The target is a type II toxin-antitoxin system toxin of the RelE/ParE family, from Streptomyces. The site is a largely helical surface, bordered by strands, that mixes small hydrophobic side chains with charged ones.

Target sequence: MTGWEFEYDGHALASWSALPAEQRLHLDGIAARLVAAAEVKYPDDPEYGDPGVSALLQVAETPWVVSYQLHRPRRRVYIVQILGPSA

The binder is a nanobody of 118 residues, starting as: QVQLVESGGGLVQAGGSLRLSCAASGSTSSIIGYGWYRQAPGKQRDFLAVITSLGGTFYADSVKGRFTISRDNAKNTAYLQMNSLKVEDTAVYYCAAWTLENLDKGYWGQGTQVTVSS

Structure prediction before any mutation:
């Protein structure tokens, strides 16, 4: 069984890469626990006819708001936008 | 509800090793993952490692290859094996645990001091 992982994608990757190391670590911690949650919520592949890609979701942990999507066939949490004081 | 207690901290020479333990009690079957963090004086709490319920692991680049997170579900305990310790690893180390209903804040221990002397 392939495990879930996270990736910073597009604009979020650029934003994350420009942050100081301490802030990058904070965001990685947020992303890792989204993976832990996805593993429990979606242990199986999506049903036939379901592409298995979520709507845009958000999680907030001061000072950050993180926008992400769950891609069940690839078992990826895609971080697509990061909003915060330095992003 | 989950309670976490860290242990295993102390004073160690640079190059040495320590193993931290995080004992969970309460609603432990709800835990979807454990994490280890650290905080040096005057700094933010830094992410170090996460282990998921399926055993997947994620590490901060600064500790990858030196630190290993593990868990023993029968004992409801997470561990952080720290090798090749450096003076800059000196910090208070915190354990965290998350559940689906408490994913934002999580549950946190009181911390254990690790001091690495040169």
């Amino acid at each position: 069984m392939t495990g879930w992982e996270f990736e910073y994608d597009g604009h979020a990757l650029a934003s994350w890469s420009a942050l100081p190391a301490e802030q990058r670590l904070h965001l990685d911690g947020i992303a890792a626990r989204l993976v832990a949650a996805a593993e429990v919520k979606y242990p199986d592949d999506p049903e036939y006819g379901d592409p298995g890609v979520s709507a845009l979701l958000q999680v907030a942990e001061t000072p950050w708001v993180v926008s992400y999507q769950l891609h069940r066939p690839r078992r990826r949490v895609y971080i697509v936008q990061i909003l915060g004081p330095s992003a | 509800q989950v309670q976490l207690v860290e242990s295993g901290g102390g004073l160690v020479q640079a190059g040495g090793s320590l193993r931290l333990s995080c004992a969970a009690s309460g609603s432990t079957s709800s835990i979807i993952g454990y994490g280890w963090y650290r905080q040096a004086p005057g700094k933010q709490r830094d992410f170090l490692a996460v282990i998921t319920s399926l055993g997947g692991t994620f590490y901060a680049d600064s500790v990858k290859g030196r630190f290993t997170i593990s868990r023993d579900n029968a004992k409801n305990t997470a561990y952080l094996q720290m090798n090749s310790l450096k003076v800059e690893d000196t910090a208070v180390y915190y354990c965290a645990a998350w559940t689906l209903e408490n994913l934002d804040k999580g549950y946190w221990g009181q911390g254990t001091q690790v001091t690495v002397s040169s």

Numbering runs sequentially along each chain rather than by an antibody scheme, and swaps always name binder residues. Each mutant is made from, and compared with, the best design so far, called the template. Every structure and binding effect here is computed, not measured.

## Mutant 1: W98F

W98, in CDR3, rests against target R33. Relative to the template, W98F is predicted to favor complex formation. F98 keeps that contact, while binder L54 gains a backbone hydrogen bond to target E39 and binder D104 loses one to target R33. The smaller ring may fit the arginine more comfortably. This becomes the template.

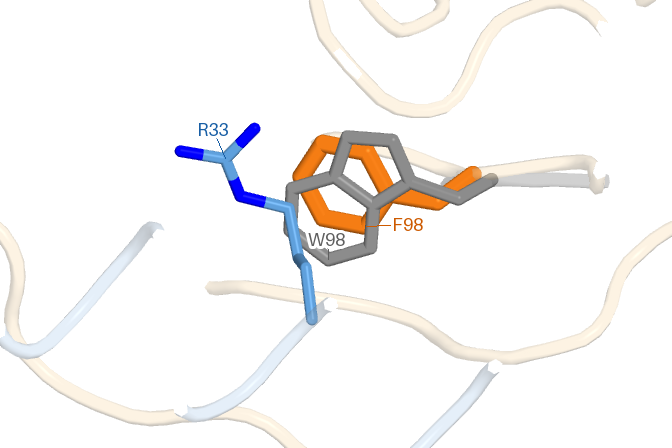
W98F beside target R33, with the old side chain gray, the new one orange and target residues blue. Only one of the repeated predictions is pictured each time, with dashes for its possible hydrogen bonds; some don't hold up in repeat predictions, and the text doesn't count them.

## Mutant 2: L54P

L54, in CDR2, touches target T2 and E39 and makes a backbone hydrogen bond to E39. Honestly, the L54P mutant looks like a large step backward in the prediction. No reliable pose emerges. Proline lacks an amide hydrogen and restricts the backbone, so it probably disrupts that bond or the loop's shape.

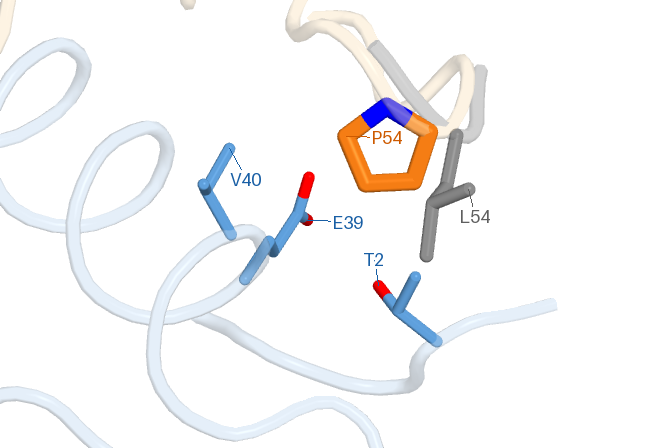
L54P with target T2, E39 and V40.

## Mutant 3: F98L

F98 lies against target R33. The likely effect of F98L is that predicted binding gets weaker. Leucine still reaches R33, but binder L100 loses contact with target K41. A flat aromatic face probably suits the arginine better than a branched aliphatic chain does.

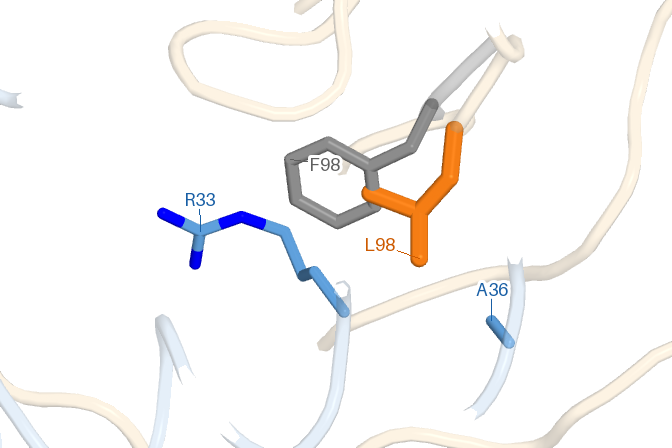
F98L with target R33 and A36.

## Mutant 4: F58E+L100R

F58, in CDR2, covers target E5, F6, A32 and V35, while L100, in CDR3, meets target A37 and K41. Should F58E+L100R be adopted, the target is expected to be held far more weakly. The complex has no dependable pose. Both swaps put charge on greasy contacts, each near a like charge on the target, but their effects cannot be separated.

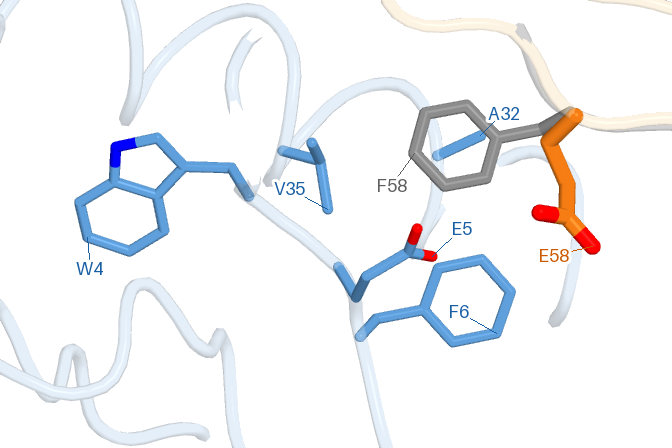
F58E, laid onto the template's pose, with target W4, E5, F6, A32 and V35.

## Mutant 5: L103E

L103, in CDR3, nestles against target R33 and A37, with a backbone hydrogen bond to R33. For L103E, the model expects binding to fall sharply. It cannot place the binder with confidence. A glutamate beside an arginine sounds attractive, but this spot seems to need a snug nonpolar side chain.

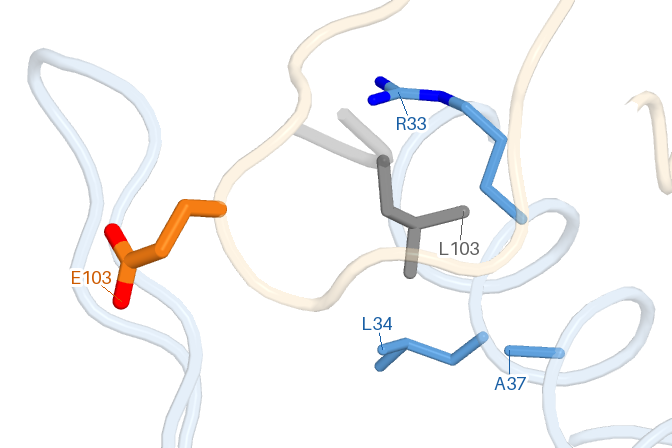
L103E, laid onto the template's pose, with target R33, L34 and A37.

## Mutant 6: F58L

F58 spreads across target E5, F6, A32 and V35. Relative to the template, F58L seems to strongly disfavor the modelled complex. No convincing arrangement is found. Leucine keeps the position hydrophobic, which suggests that the ring's breadth and shape matter too.

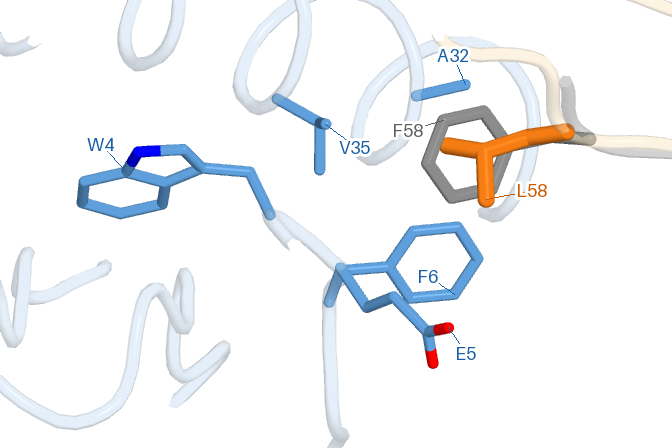
F58L with target W4, E5, F6, A32 and V35.

## Mutant 7: L103W

L103 contacts target A37 and R33, the latter also through a backbone hydrogen bond. The L103W mutant looks like a major step backward in predicted binding. Its placement is uncertain. Tryptophan is probably too bulky, so, taken with L103E, the position appears selective for both size and polarity.

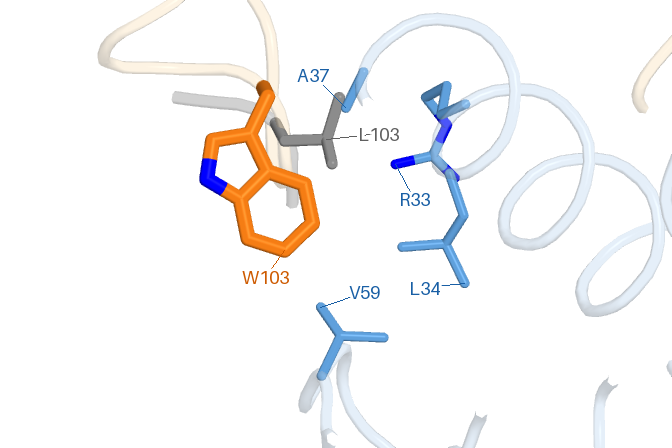
L103W, laid onto the template's pose, with target R33, L34, A37 and V59.

## Mutant 8: L54N+F98W

L54 touches target T2 and E39, with a backbone hydrogen bond to E39, and F98 leans on target R33. The likely effect of L54N+F98W is that computed binding gets much weaker. N54 hydrogen-bonds to E39 and W98 still meets R33, but the pose shifts. Binder D46, F47 and V50 let go of target L25, D28 and A32, respectively, while binder D104 picks up target V59. Undoing the first mutant and losing leucine's packing may both contribute.

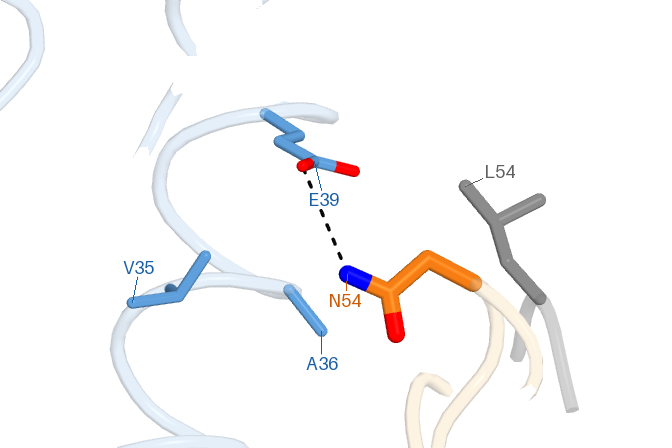
L54N, with the old binder laid onto the new pose, beside target V35, A36 and E39.

## Mutant 9: L100E

L100 sits against target A37 and K41. With L100E, the target is predicted to be held far more weakly. No trustworthy pose results. Any attraction to the lysine apparently fails to repay the lost hydrophobic contact, and the earlier arginine mutant is also consistent with a dislike of charge here.

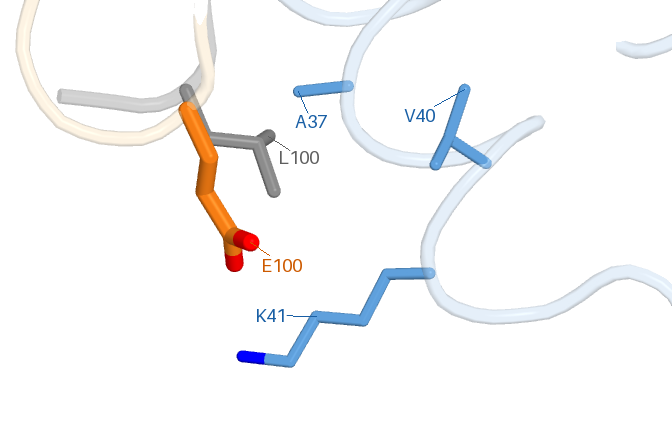
L100E with target A37, V40 and K41.

## Mutant 10: K105G

K105, in CDR3, has no lasting contact with the target. For K105G, the model expects binding to fall. G105 makes none either, so contacts do not explain the result. Glycine might loosen the loop that presents the neighboring interface residues.

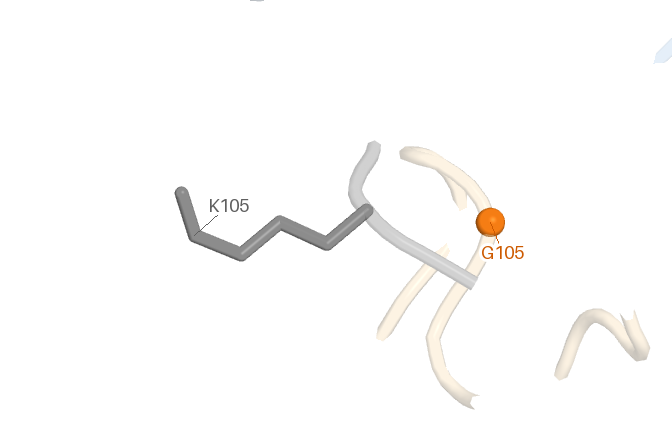
K105G, with no target residue close enough to be drawn.

## Mutant 11: L54H

L54 lies against target T2 and E39 and bonds to E39 through the backbone. Relative to the template, L54H seems to leave predicted complex formation about the same. H54 keeps the packing and backbone bond with E39 and adds another hydrogen bond to it, but no longer touches T2. These changes may cancel, and the template keeps leucine.

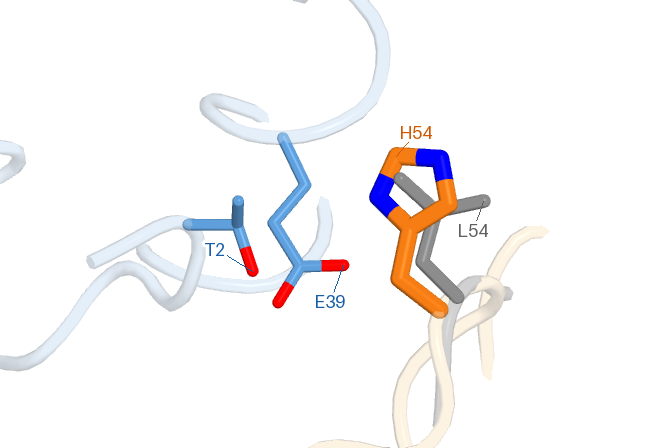
L54H with target T2 and E39.

## Mutant 12: F98T

F98 presses against target R33. Honestly, the F98T mutant looks like a big step backward in the model. The binder finds no well-defined position. Threonine is probably too short to cover the arginine, and the predicted preference here is phenylalanine first, tryptophan and leucine behind it, and threonine far behind.

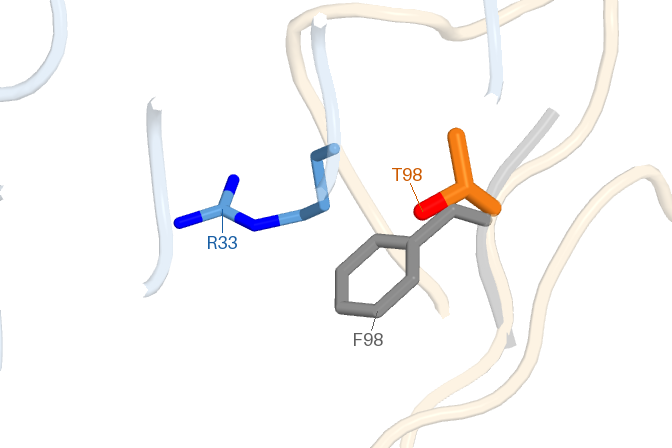
F98T, laid onto the template's pose, with target R33.

## Mutant 13: S53P

S53, in CDR2, makes a backbone hydrogen bond to target E39. The likely effect of S53P is that predicted binding gets neither stronger nor weaker. P53 gives up the bond and instead settles against target A36, E39 and V40, plausibly an even trade. Proline is thus tolerated here, unlike one position along, though the swap is not carried forward.

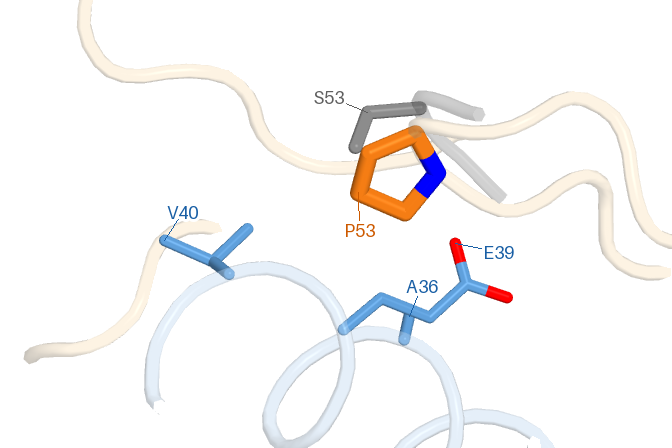
S53P with target A36, E39 and V40.

## Mutant 14: D104I

D104, in CDR3, only grazes target R33, A60 and E61. Should D104I be adopted, the target is expected to be held more tightly. I104 makes a backbone hydrogen bond to R33 and fits against target V59 and E61. The swap probably helps by removing a negative charge near E61 and adding nonpolar contact with the strand. This is the new template.

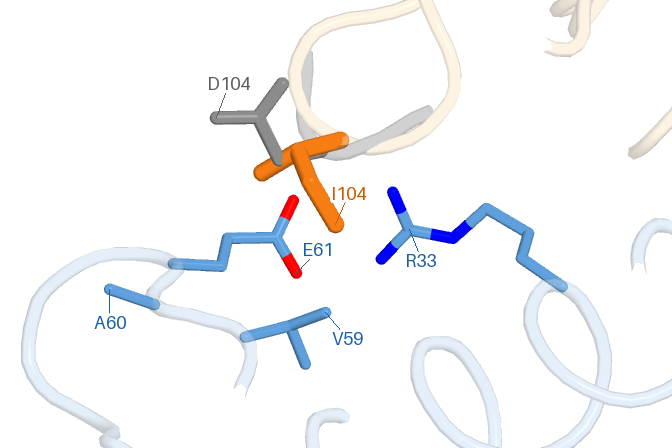
D104I with target R33, V59, A60 and E61.

## Mutant 15: V50L+G56R

Both positions are in CDR2, where V50 touches target A32 and G56 has no consistent partner. For V50L+G56R, the model expects binding to rise. L50 reaches target R33 as well as A32, and R56 lies along target E5 in a salt bridge. Binder T52 gains packing with target E39, while binder S53 loses its backbone bond to E39 and binder F58 leaves target E5. Fuller packing and charge pairing are both plausible causes, and neither is isolated. Both swaps enter the template.

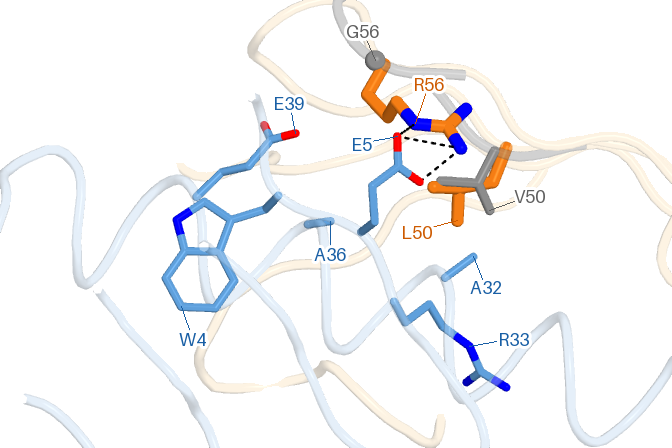
V50L+G56R with target W4, E5, A32, R33, A36 and E39.

## Mutant 16: I104V

I104 meets target V59 and E61 and has a backbone hydrogen bond to target R33. Relative to the template, I104V seems to leave the modelled association essentially unaffected. V104 retains the bond and the E61 contact but loses V59. That suggests a branched, uncharged side chain matters more than reaching V59. Isoleucine stays.

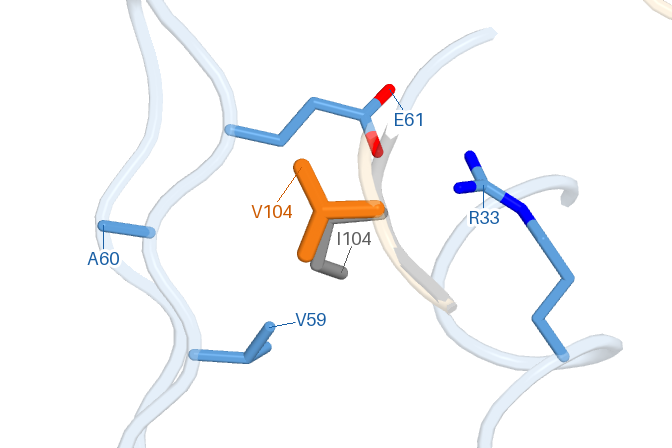
I104V with target R33, V59, A60 and E61.

## Mutant 17: I32V+S53D

I32, in CDR1, rests on target A36, A37 and V40, while S53 just brushes target E39 and V40. The I32V+S53D mutant looks like a wash in the prediction. V32 keeps A36 and V40 but loses A37, and D53 forms a backbone hydrogen bond to E39. The swaps may each be harmless or may offset one another, and neither is kept.

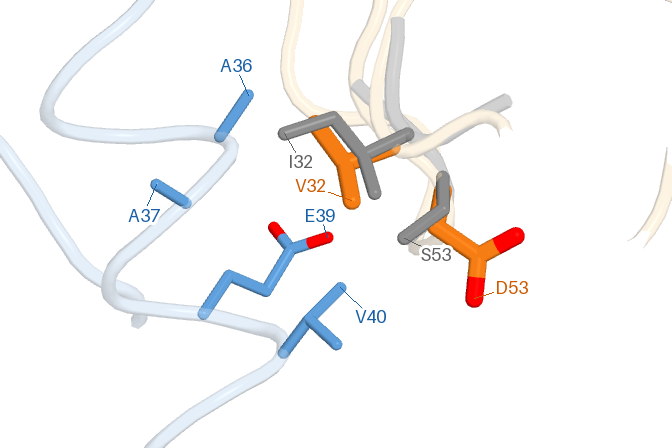
I32V+S53D with target A36, A37, E39 and V40.

## Mutant 18: L50H+F58L

L50 contacts target A32 and R33, and F58 covers target F6, A32 and V35. The likely effect of L50H+F58L is that predicted binding gets much weaker. H50 retains only A32, and L58 only F6. Binder R56 picks up target G3, and binder L54 loses its backbone bond to target E39. F58L alone was very costly on an earlier template and may be enough to explain this, leaving histidine's share unknown.

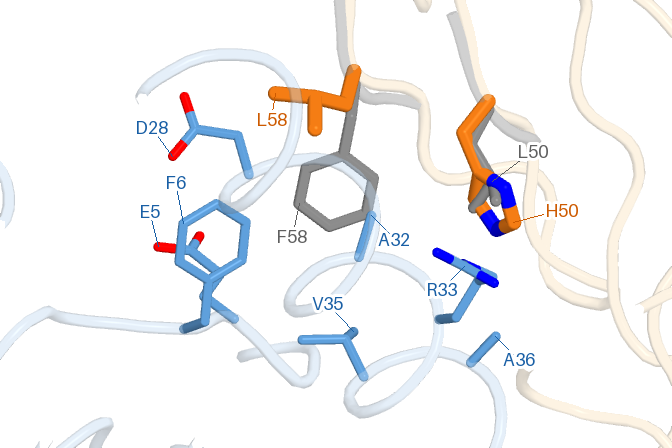
L50H+F58L with target E5, F6, D28, A32, R33, V35 and A36.

## What this target wants

The best design overall is mutant 15, carrying V50L+G56R+W98F+D104I. It is predicted to bind far better than the starting nanobody, with a confidently modelled interface.

Final sequence: QVQLVESGGGLVQAGGSLRLSCAASGSTSSIIGYGWYRQAPGKQRDFLALITSLGRTFYADSVKGRFTISRDNAKNTAYLQMNSLKVEDTAVYYCAAFTLENLIKGYWGQGTQVTVSS

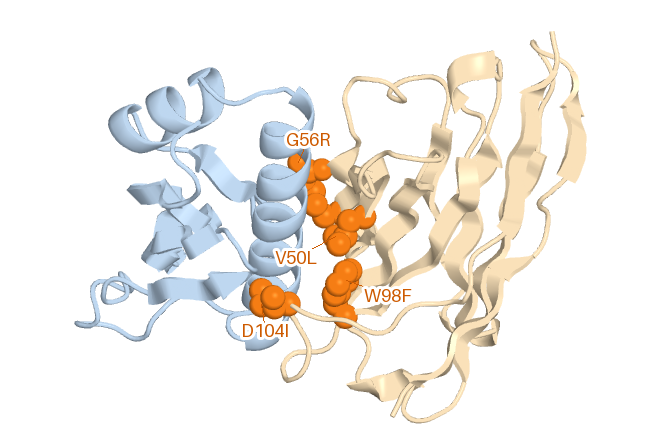
The whole final complex, with the target pale blue, the binder pale orange and the side chains that differ from the start as orange spheres.

The predictions favor closely fitted nonpolar side chains along the target's helical surface. Around target R33, they prefer phenylalanine at binder position 98, leucine at 103, and isoleucine or valine at 104, with backbone hydrogen bonds from the last two positions. Binder F58 supplies a broad ring over target F6, A32 and V35, and binder L100 covers target A37 and K41. Binder I32 and F47 add packing, though F47 was never varied.

In CDR2, binder T52 and a leucine or histidine at 54 engage target E39, while position 53 appears forgiving. Binder L50 against target A32 and R33, and binder R56 paired with target E5, are favored as a pair.

The predictions argue against shrinking the rings at binder positions 58 and 98, tryptophan at 103, proline at 54 and glycine at 105. They also disfavor glutamate in place of the leucines at 100 and 103, even with a positive target residue close by.